The target is a metal-binding protein from Legionella. The site combines an exposed strand with neighboring helices that carry both acidic and hydrophobic side chains.

Target sequence: MKICLKTLAKEANAQSFAIRLDHRLPPHVDGVCQLVCDIQVEERNDYYLLSLQARGDVRIICQRCLTAFPFLYENQTQIAICSQDEIAERLMEQYECIVLPGSQVDLTEILIDDLYLFTPEKHENLEDCDVETRSFIHEENEMHS

Starting minibinder, 83 residues: NNVGRLSKRLVKRGNVRTALVRLRPEPPEEYLEEVLEELRRAGLRIERGEDVILAVNESGDVLVEIHIIPTRSPIIIEIITRN

Computed backbone of the complex, before any changes:
């Protein structure tokens, strides 16, 4: 989904989008993701500031036990959209940055990047792989107990 | 570095900087080689694996990891720098 930063910067209110992510997902993300995101854009002197709130249920394929588990994804971030690396280097202490030409961004790409950056690749604890999942390596991959 | 680059996403958390770089569908290997040349000029030793490239200091500490994510279009390169 392409969005125009210049147009959105003129809007007084945040805009809400429902986004379906179904391709080029991280290897540890299973299947289709449906996210709701609220965005607001501010024009600054030499960058746009994108305020993003994204949420939805994500299925994670644990890279340790290879069993999928549900993960409630929630993220709030401010992203400075810059035309030059030098501008981004100045802003990185304060904001996340995207460096690209022009004033159009692909919201789908931003959200896929967020999944790469901010979702777990495995259960946080080995014990969160349940007893049945831990014994799965011993029994079979398609076990349903 | 703009060779073959479509976009770059930059995140800093603590002492770790992460860049996700999106390259054209058939990106020239020039972008990657320019990054590696910069790391060599900084005095780092390059260790190449199949899908991971490491830059290490004289003490053997890994300061930079480069992950090549084999998507068909665009190609994504993840560069993780530790200070």
């Amino acid at each position: 989904m392409k969005i125009c930063l210049k147009t959105l910067a003129k809007e007084a209110n945040a805009q809400s989008f429902a986004i379906r992510l179904d391709h080029r997902l991280p290897p540890h993300v299973d299947g289709v993701c449906q996210l709701v995101c609220d965005i607001q854009v501010e024009e600054r002197n030499d960058y746009y500031l994108l305020s993003l709130q994204a949420r939805g249920d994500v299925r994670i394929i644990c890279q340790r036990c290879l069993t999928a588990f549900p993960f409630l994804y929630e993220n709030q971030t401010q992203i400075a959209i810059c035309s030059q690396d030098e501008i981004a280097e100045r802003l990185m202490e304060q904001y996340e940055c995207i460096v690209l030409p022009g004033s159009q961004v692909d919201l789908t790409e931003i959200l896929i990047d967020d999944l790469y950056l901010f979702t777990p690749e495995k259960h946080e604890n080995l014990e969160d792989c349940d007893v049945e999942t831990r014994s799965f390596i011993h029994e079979e991959n398609e076990m349903h107990s | 570095n703009n060779v073959g680059r479509l976009s770059k996403r930059l995140v800093k958390r603590g002492n770790v900087r992460t860049a996700l770089v999106r390259l054209r569908p058939e990106p020239p290997e020039e972008y990657l080689e320019e990054v590696l040349e910069e790391l060599r000029r900084a005095g780092l030793r390059i260790e190449r694996g199949e899908d991971v490239i490491l830059a290490v200091n004289e003490s053997g500490d890994v300061l930079v990891e480069i992950h090549i994510i084999p998507t068909r279009s665009p190609i994504i390169i993840e560069i993780i720098t530790r200070n």

All structures and binding outcomes here are predictions from a model, and none comes from an experiment.

In the starting design, the binder's first strand pairs with the backbone of target C97 and V99, while binder R9 forms salt bridges with target E96 and D114. The second strand lies against target D113 and L117, and binder I69 and I76 rest on target Y116. Each candidate carries substitutions in the template, meaning the best binder so far, and is compared with it.

## Candidate 1

K8→V/I69→Q is predicted to diminish binding. V8 keeps the backbone hydrogen bond to target V99 and packs against that residue, but gives up the salt bridge to target D85. Q69 stays on target Y116 and adds a hydrogen bond to it. The cost cannot be assigned to either substitution alone.

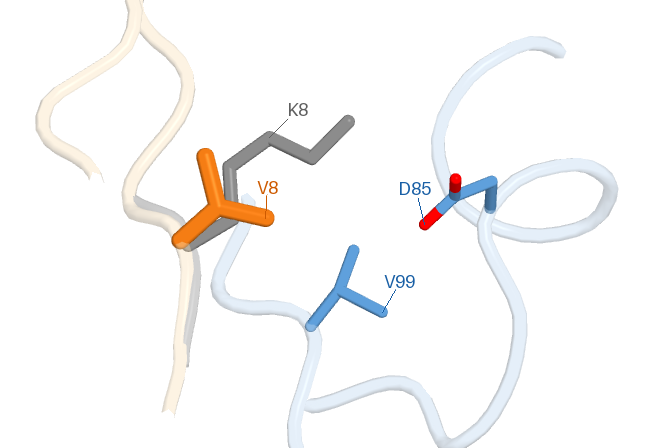
K8→V, with the old side chain in gray, the new one in orange, and target D85 and V99 in blue. The close-ups each come from a single predicted structure, whose polar contacts are dashed; the text goes by what most predictions agree on, which may be fewer bonds.

## Candidate 2

With K8→V/I68→Y/S73→E, the design is far less likely to bind, by the model. In the template, K8 engages target D85 and V99, S73 hydrogen-bonds to target R24, and I68 has no stable target contact. The candidate cannot be placed reliably, so its contacts are unknown.

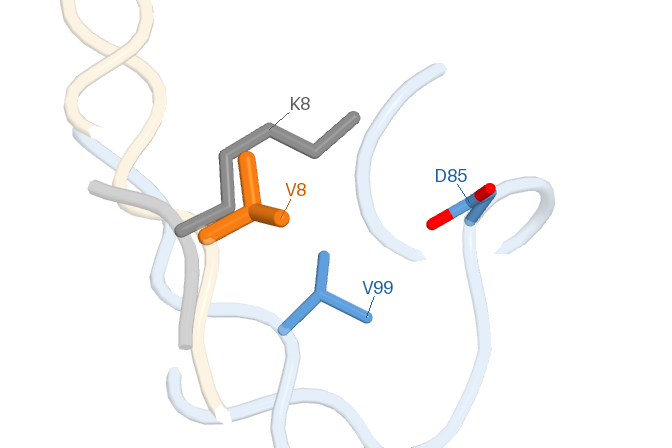
K8→V beside target D85 and V99.

## Candidate 3

K8→V/S73→E leaves predicted binding about unchanged, and the template stays. V8 again trades the salt bridge with target D85 for packing on target V99, while E73 preserves the backbone hydrogen bond to target R24. Candidate 2 differs only by I68→Y, which implicates that tyrosine in its large loss, perhaps through disturbance of the binder's fold.

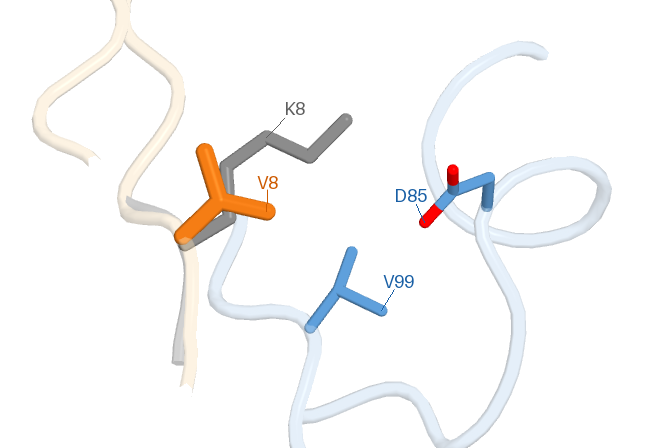
K8→V with target D85 and V99.

## Candidate 4

I76→V/I79→T is predicted to diminish binding sharply. I76 had rested on target Y116, I79 had no persistent target contact, and no dependable complex emerges after the change. Smaller side chains may weaken both the tyrosine contact and the packing of the sixth strand, but these effects are not separated.

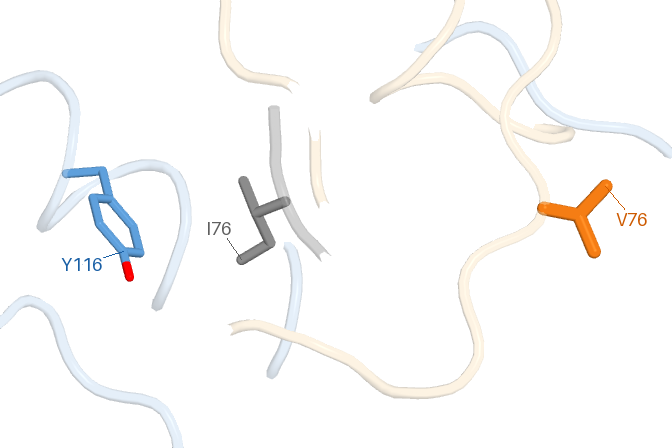
I76→V near target Y116, with the candidate laid onto the template's pose.

## Candidate 5

L20→F/R22→K makes the design less likely to bind, by the model. F20 adds target Y116 to the leucine's contacts with target D113 and L117. K22 forms salt bridges with target E109 and D113 but sits near the positive charge of target R24. Elsewhere, binder R9, S73 and I76 lose their contacts with target L117, R24 and Y116, respectively, suggesting that local gains come at the expense of the surrounding fit.

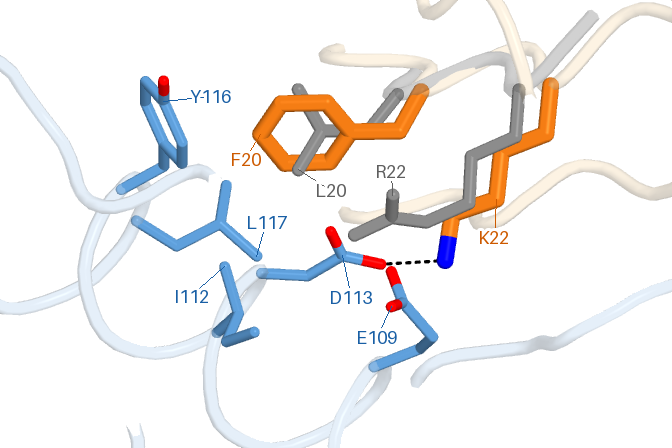
L20→F/R22→K among target E109, I112, D113, Y116 and L117.

## Candidate 6

K8→Q/R9→K is predicted to diminish binding greatly. Q8 holds neither target D85 nor V99, and the binder shifts position. R9 had bridged target E96 and D114 and hydrogen-bonded to the backbone of target I110, whereas K9 only grazes target D113. Charge alone may be no replacement for arginine's broad hydrogen-bonding group, although Q8 could share the blame.

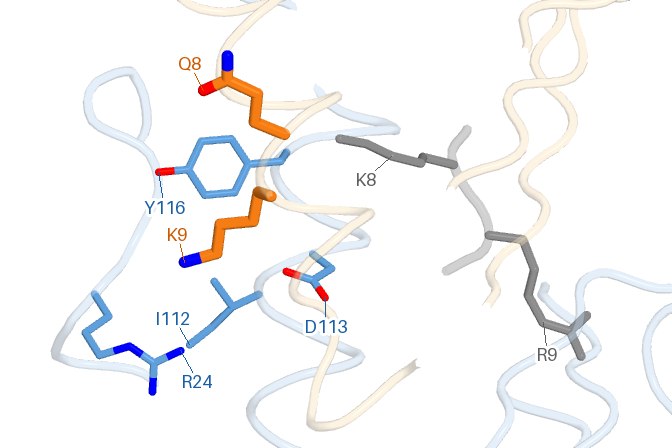
K8→Q/R9→K with target R24, I112, D113 and Y116, the old binder laid onto the new pose.

## Candidate 7

A binder carrying K8→V/H67→F/I69→Q is much less likely to bind, by the model. Its placement is too uncertain to show what becomes of the contacts with target D85, V99 and Y116. Only H67→F distinguishes it from candidate 1. Since H67 makes no stable target contact, the added harm may be indirect.

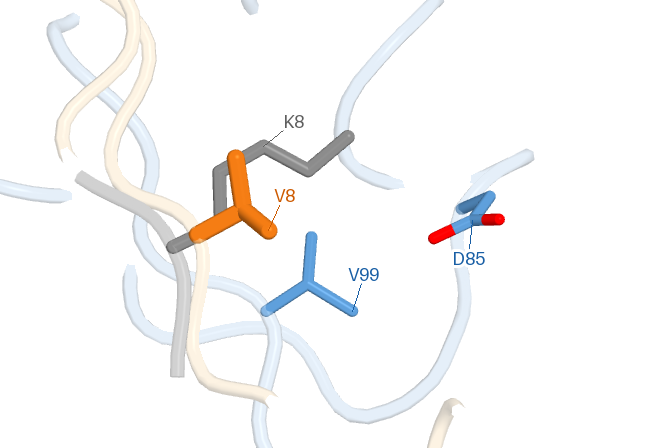
K8→V next to target D85 and V99.

## Candidate 8

K8→V/E34→L/S73→E is predicted to boost binding, and all three substitutions enter the template. V8 and E73 contact target V99 and R24 just as in candidate 3, so the difference lies with E34→L. This position in the binder's first helix has no lasting target contact before or after. The contacts do not explain the gain, though leucine might stabilize the fold.

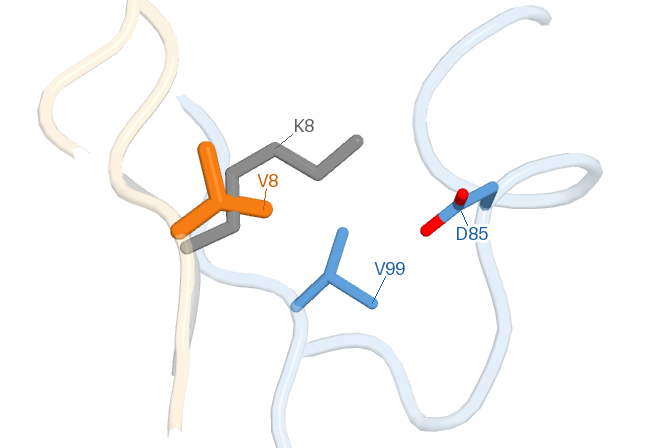
K8→V alongside target D85 and V99.

## Candidate 9

With P28→L/I69→Q, the design is more likely to bind, by the model, and it becomes the template. Q69 packs on target Y116 as isoleucine did, and position 28 remains without a stable target contact. Binder R13 gains a salt bridge to target E96, binder P70 meets target P27, and the backbone of binder R72 bonds to target R24. Removing a helix proline may help, but neither substitution is tested alone.

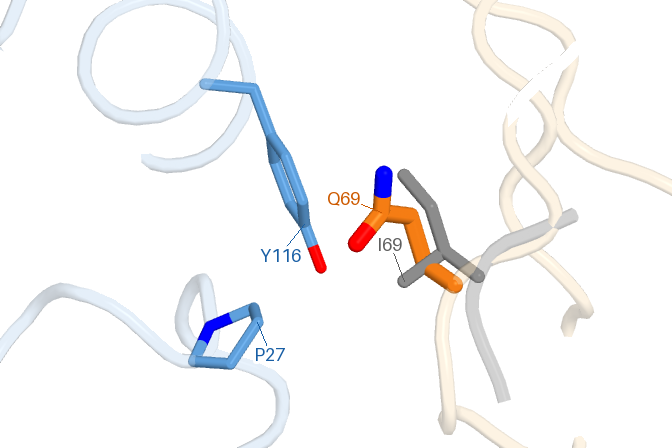
I69→Q with target P27 and Y116.

## Candidate 10

R9→Q/L20→A/R22→H is predicted to diminish binding severely, and no reliable pose is found. The arginines had formed salt bridges with target E96, D113 and D114, and L20 had covered target Y116 and L117. Removing positive charge and hydrophobic bulk together probably leaves little to hold this helix of the target.

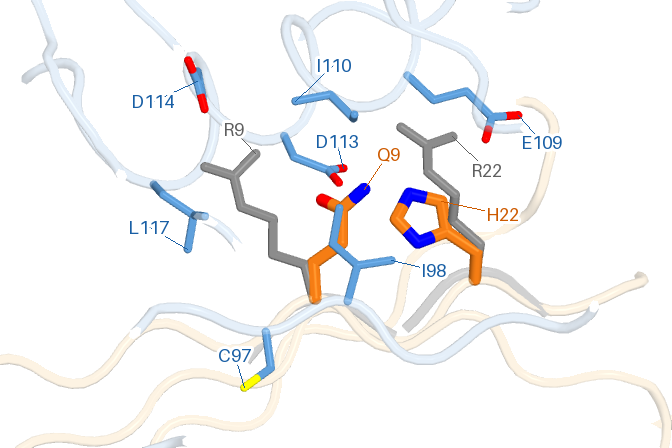
R9→Q/R22→H near target I98, E109, I110, D113, D114 and L117, with the candidate laid onto the template's pose.

## Candidate 11

L10→M/L20→I/P70→F is about as likely to bind as the template, by the model, and is not kept. M10 retains the backbone bond to target C97 and the packing on target M92, while I20 touches the same residues as leucine. F70 leaves target P27, which binder Q69 now contacts, and binder R13 loses its salt bridge. Positions 10 and 20 appear to tolerate these similar hydrophobic side chains.

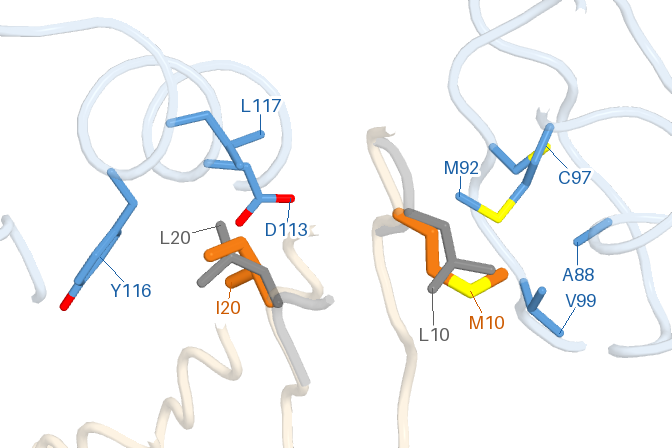
L10→M/L20→I among target M92, C97, D113, Y116 and L117.

## Candidate 12

V56→R/P70→D is predicted to boost binding, and both substitutions are carried forward. Where P70 touched target P27, D70 lies against target R24 and forms a salt bridge with it. Position 56 has no steady partner on the target in either form. The new charge pair is a plausible but unisolated cause. The gain comes despite binder R72 approaching the like-charged target R24, binder R13 losing its salt bridge and binder L20 leaving target L117.

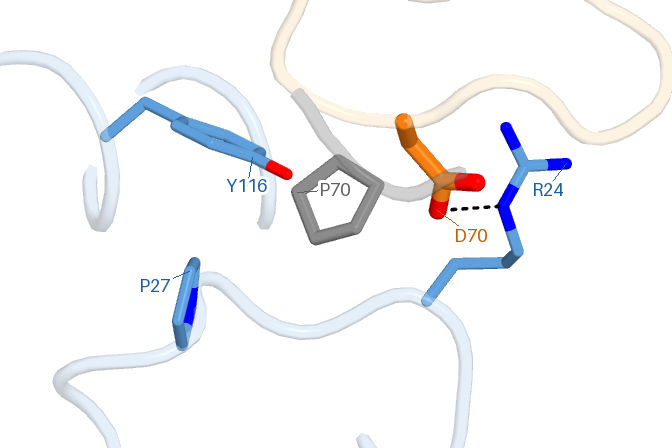
P70→D with target R24, P27 and Y116.

## Candidate 13

L20→M/E78→N leaves the design far less likely to bind, by the model. M20 keeps the leucine's contacts and reaches target L117, while N78 loses the glutamate's marginal contact with target Y116 and L117. Binder R9 and T18 come off target L117, and binder V11 off target F118. Looser packing across this hydrophobic patch may account for the loss.

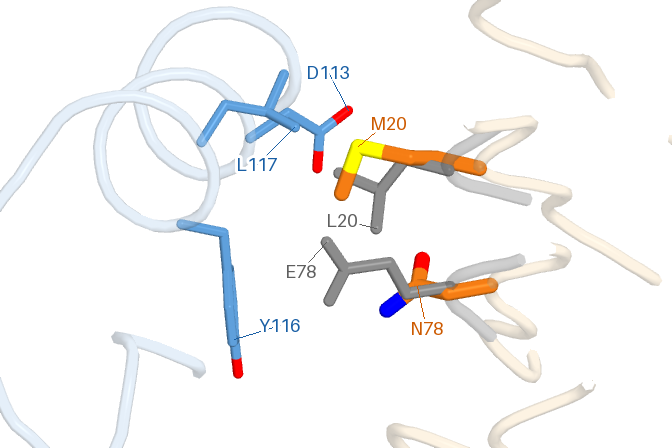
L20→M/E78→N beside target D113, Y116 and L117.

## Candidate 14

R72→D/E78→M has essentially no effect on predicted binding, so the template stands. D72 removes a positive charge from beside target R24, and M78 packs on target Y116, which the glutamate only brushed. However, binder D70 and P74 lose their salt bridge and backbone hydrogen bond, respectively, to target R24. These changes may cancel out.

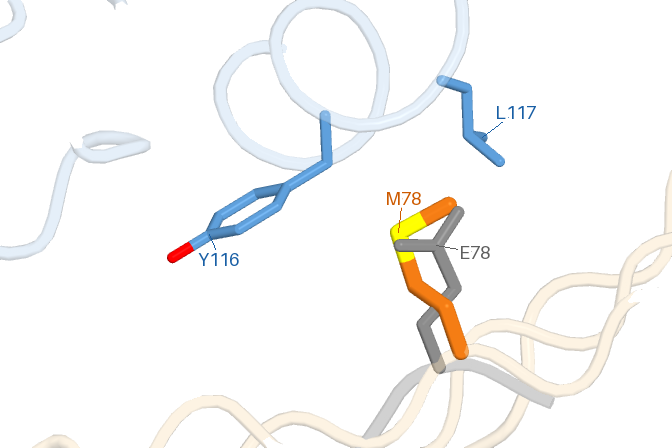
E78→M near target Y116 and L117.

## Candidate 15

V8→L/Q69→V/E73→P is predicted to diminish binding. The new residues keep their predecessors' contacts with target V99, Y116 and R24, so the explanation may lie elsewhere. Binder L20 and I76 both lose target Y116, and binder L10 no longer packs against target C97.

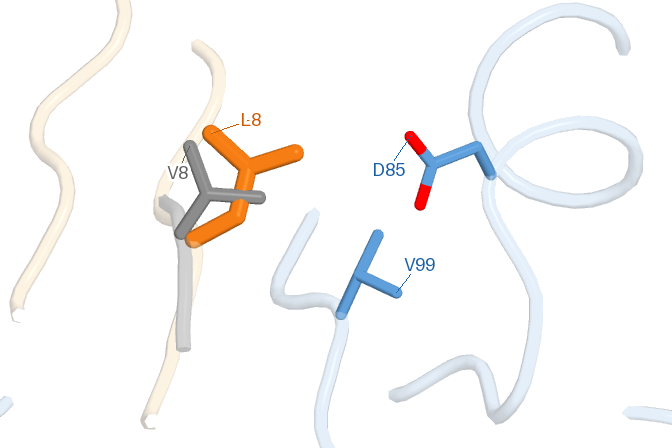
V8→L with target D85 and V99.

## Candidate 16

With R9→V/L20→W/P74→Q, the design is much less likely to bind, by the model. V9 touches target E96 and D113 but cannot form arginine's salt bridges. W20 exchanges target D113 for L117, and Q74 loses the backbone bond to target R24. Binder V8, L10 and V11 also shed packing contacts, suggesting a poorly seated first strand.

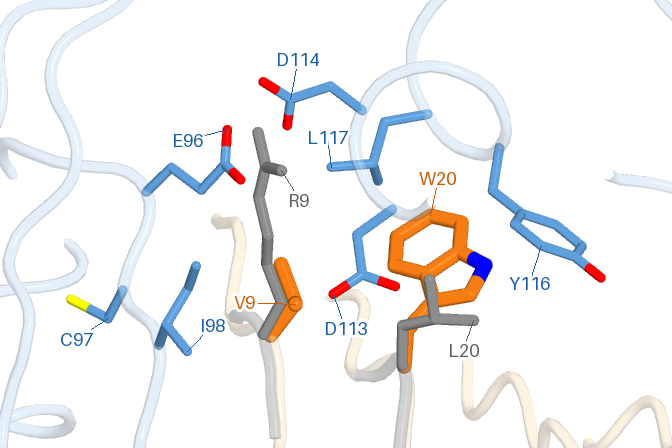
R9→V/L20→W among target E96, I98, D113, D114, Y116 and L117.

## Candidate 17

R9→N/R13→F is predicted to diminish binding steeply, with no trustworthy placement on the target. Short, neutral asparagine is unlikely to span target E96 and D114 as R9 did. R13 had packed on target F118, and its replacement may also contribute.

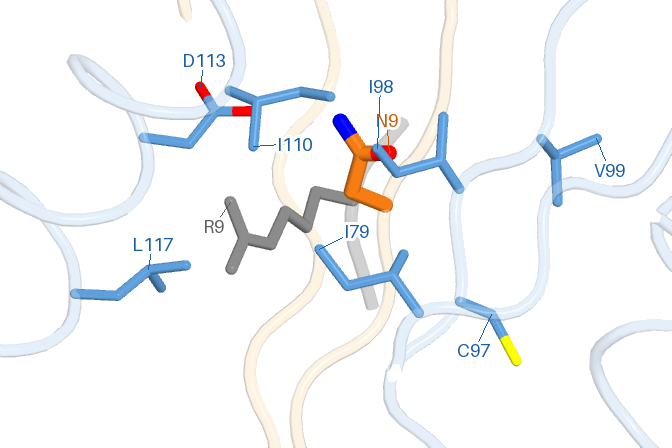
R9→N near target I98, I110, D113 and L117, with the candidate laid onto the template's pose.

## The final design and what the site favors

Candidate 12 is the best design overall and, by the model, is far more likely to bind than the starting design. It carries K8→V/P28→L/E34→L/V56→R/I69→Q/P70→D/S73→E.

Final sequence: NNVGRLSVRLVKRGNVRTALVRLRPEPLEEYLELVLEELRRAGLRIERGEDVILARNESGDVLVEIHIQDTREPIIIEIITRN

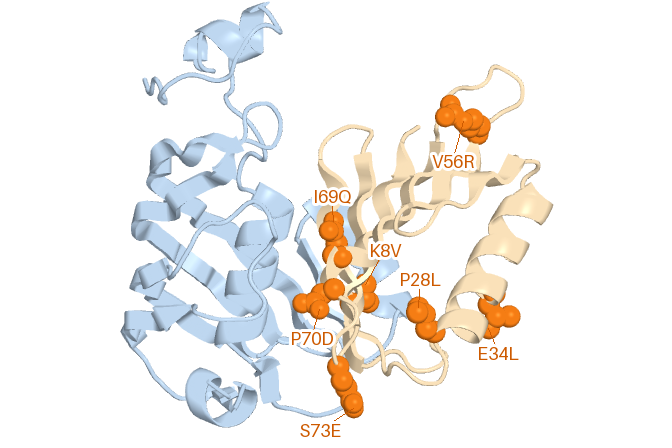
The final complex, with the target in pale blue, the binder in pale orange and side chains that differ from the start as orange spheres.

The predictions favor a first strand that pairs with target V99 and C97 through binder positions 8 and 10, where valine and leucine, respectively, fit well. Around it, basic binder residues meet the target's acids: R5 with D85, K12 with E93, R17 with E89, and R22 with E109 and D113. Binder R9 appears central, linking target E96 and D114. Every candidate that replaces it fares far worse, though each also carries other substitutions.

The target's Y116, L117 and F118 patch is covered by binder V11, R13, T18, L20, Q69 and I76, and the predictions favor leucine or isoleucine at position 20. Near target R24, they favor a design with aspartate at binder position 70 and backbone hydrogen bonds from the adjoining loop. Away from the interface, leucine is favored at binder position 34, and possibly at 28.

The predictions argue against replacing binder R9, placing tyrosine at 68 or phenylalanine at 67, and shrinking I76 and I79 together. They also disfavor combinations that put alanine, methionine or an aromatic residue at position 20, and those that add a local contact while loosening the wider packing on target Y116, L117 and F118.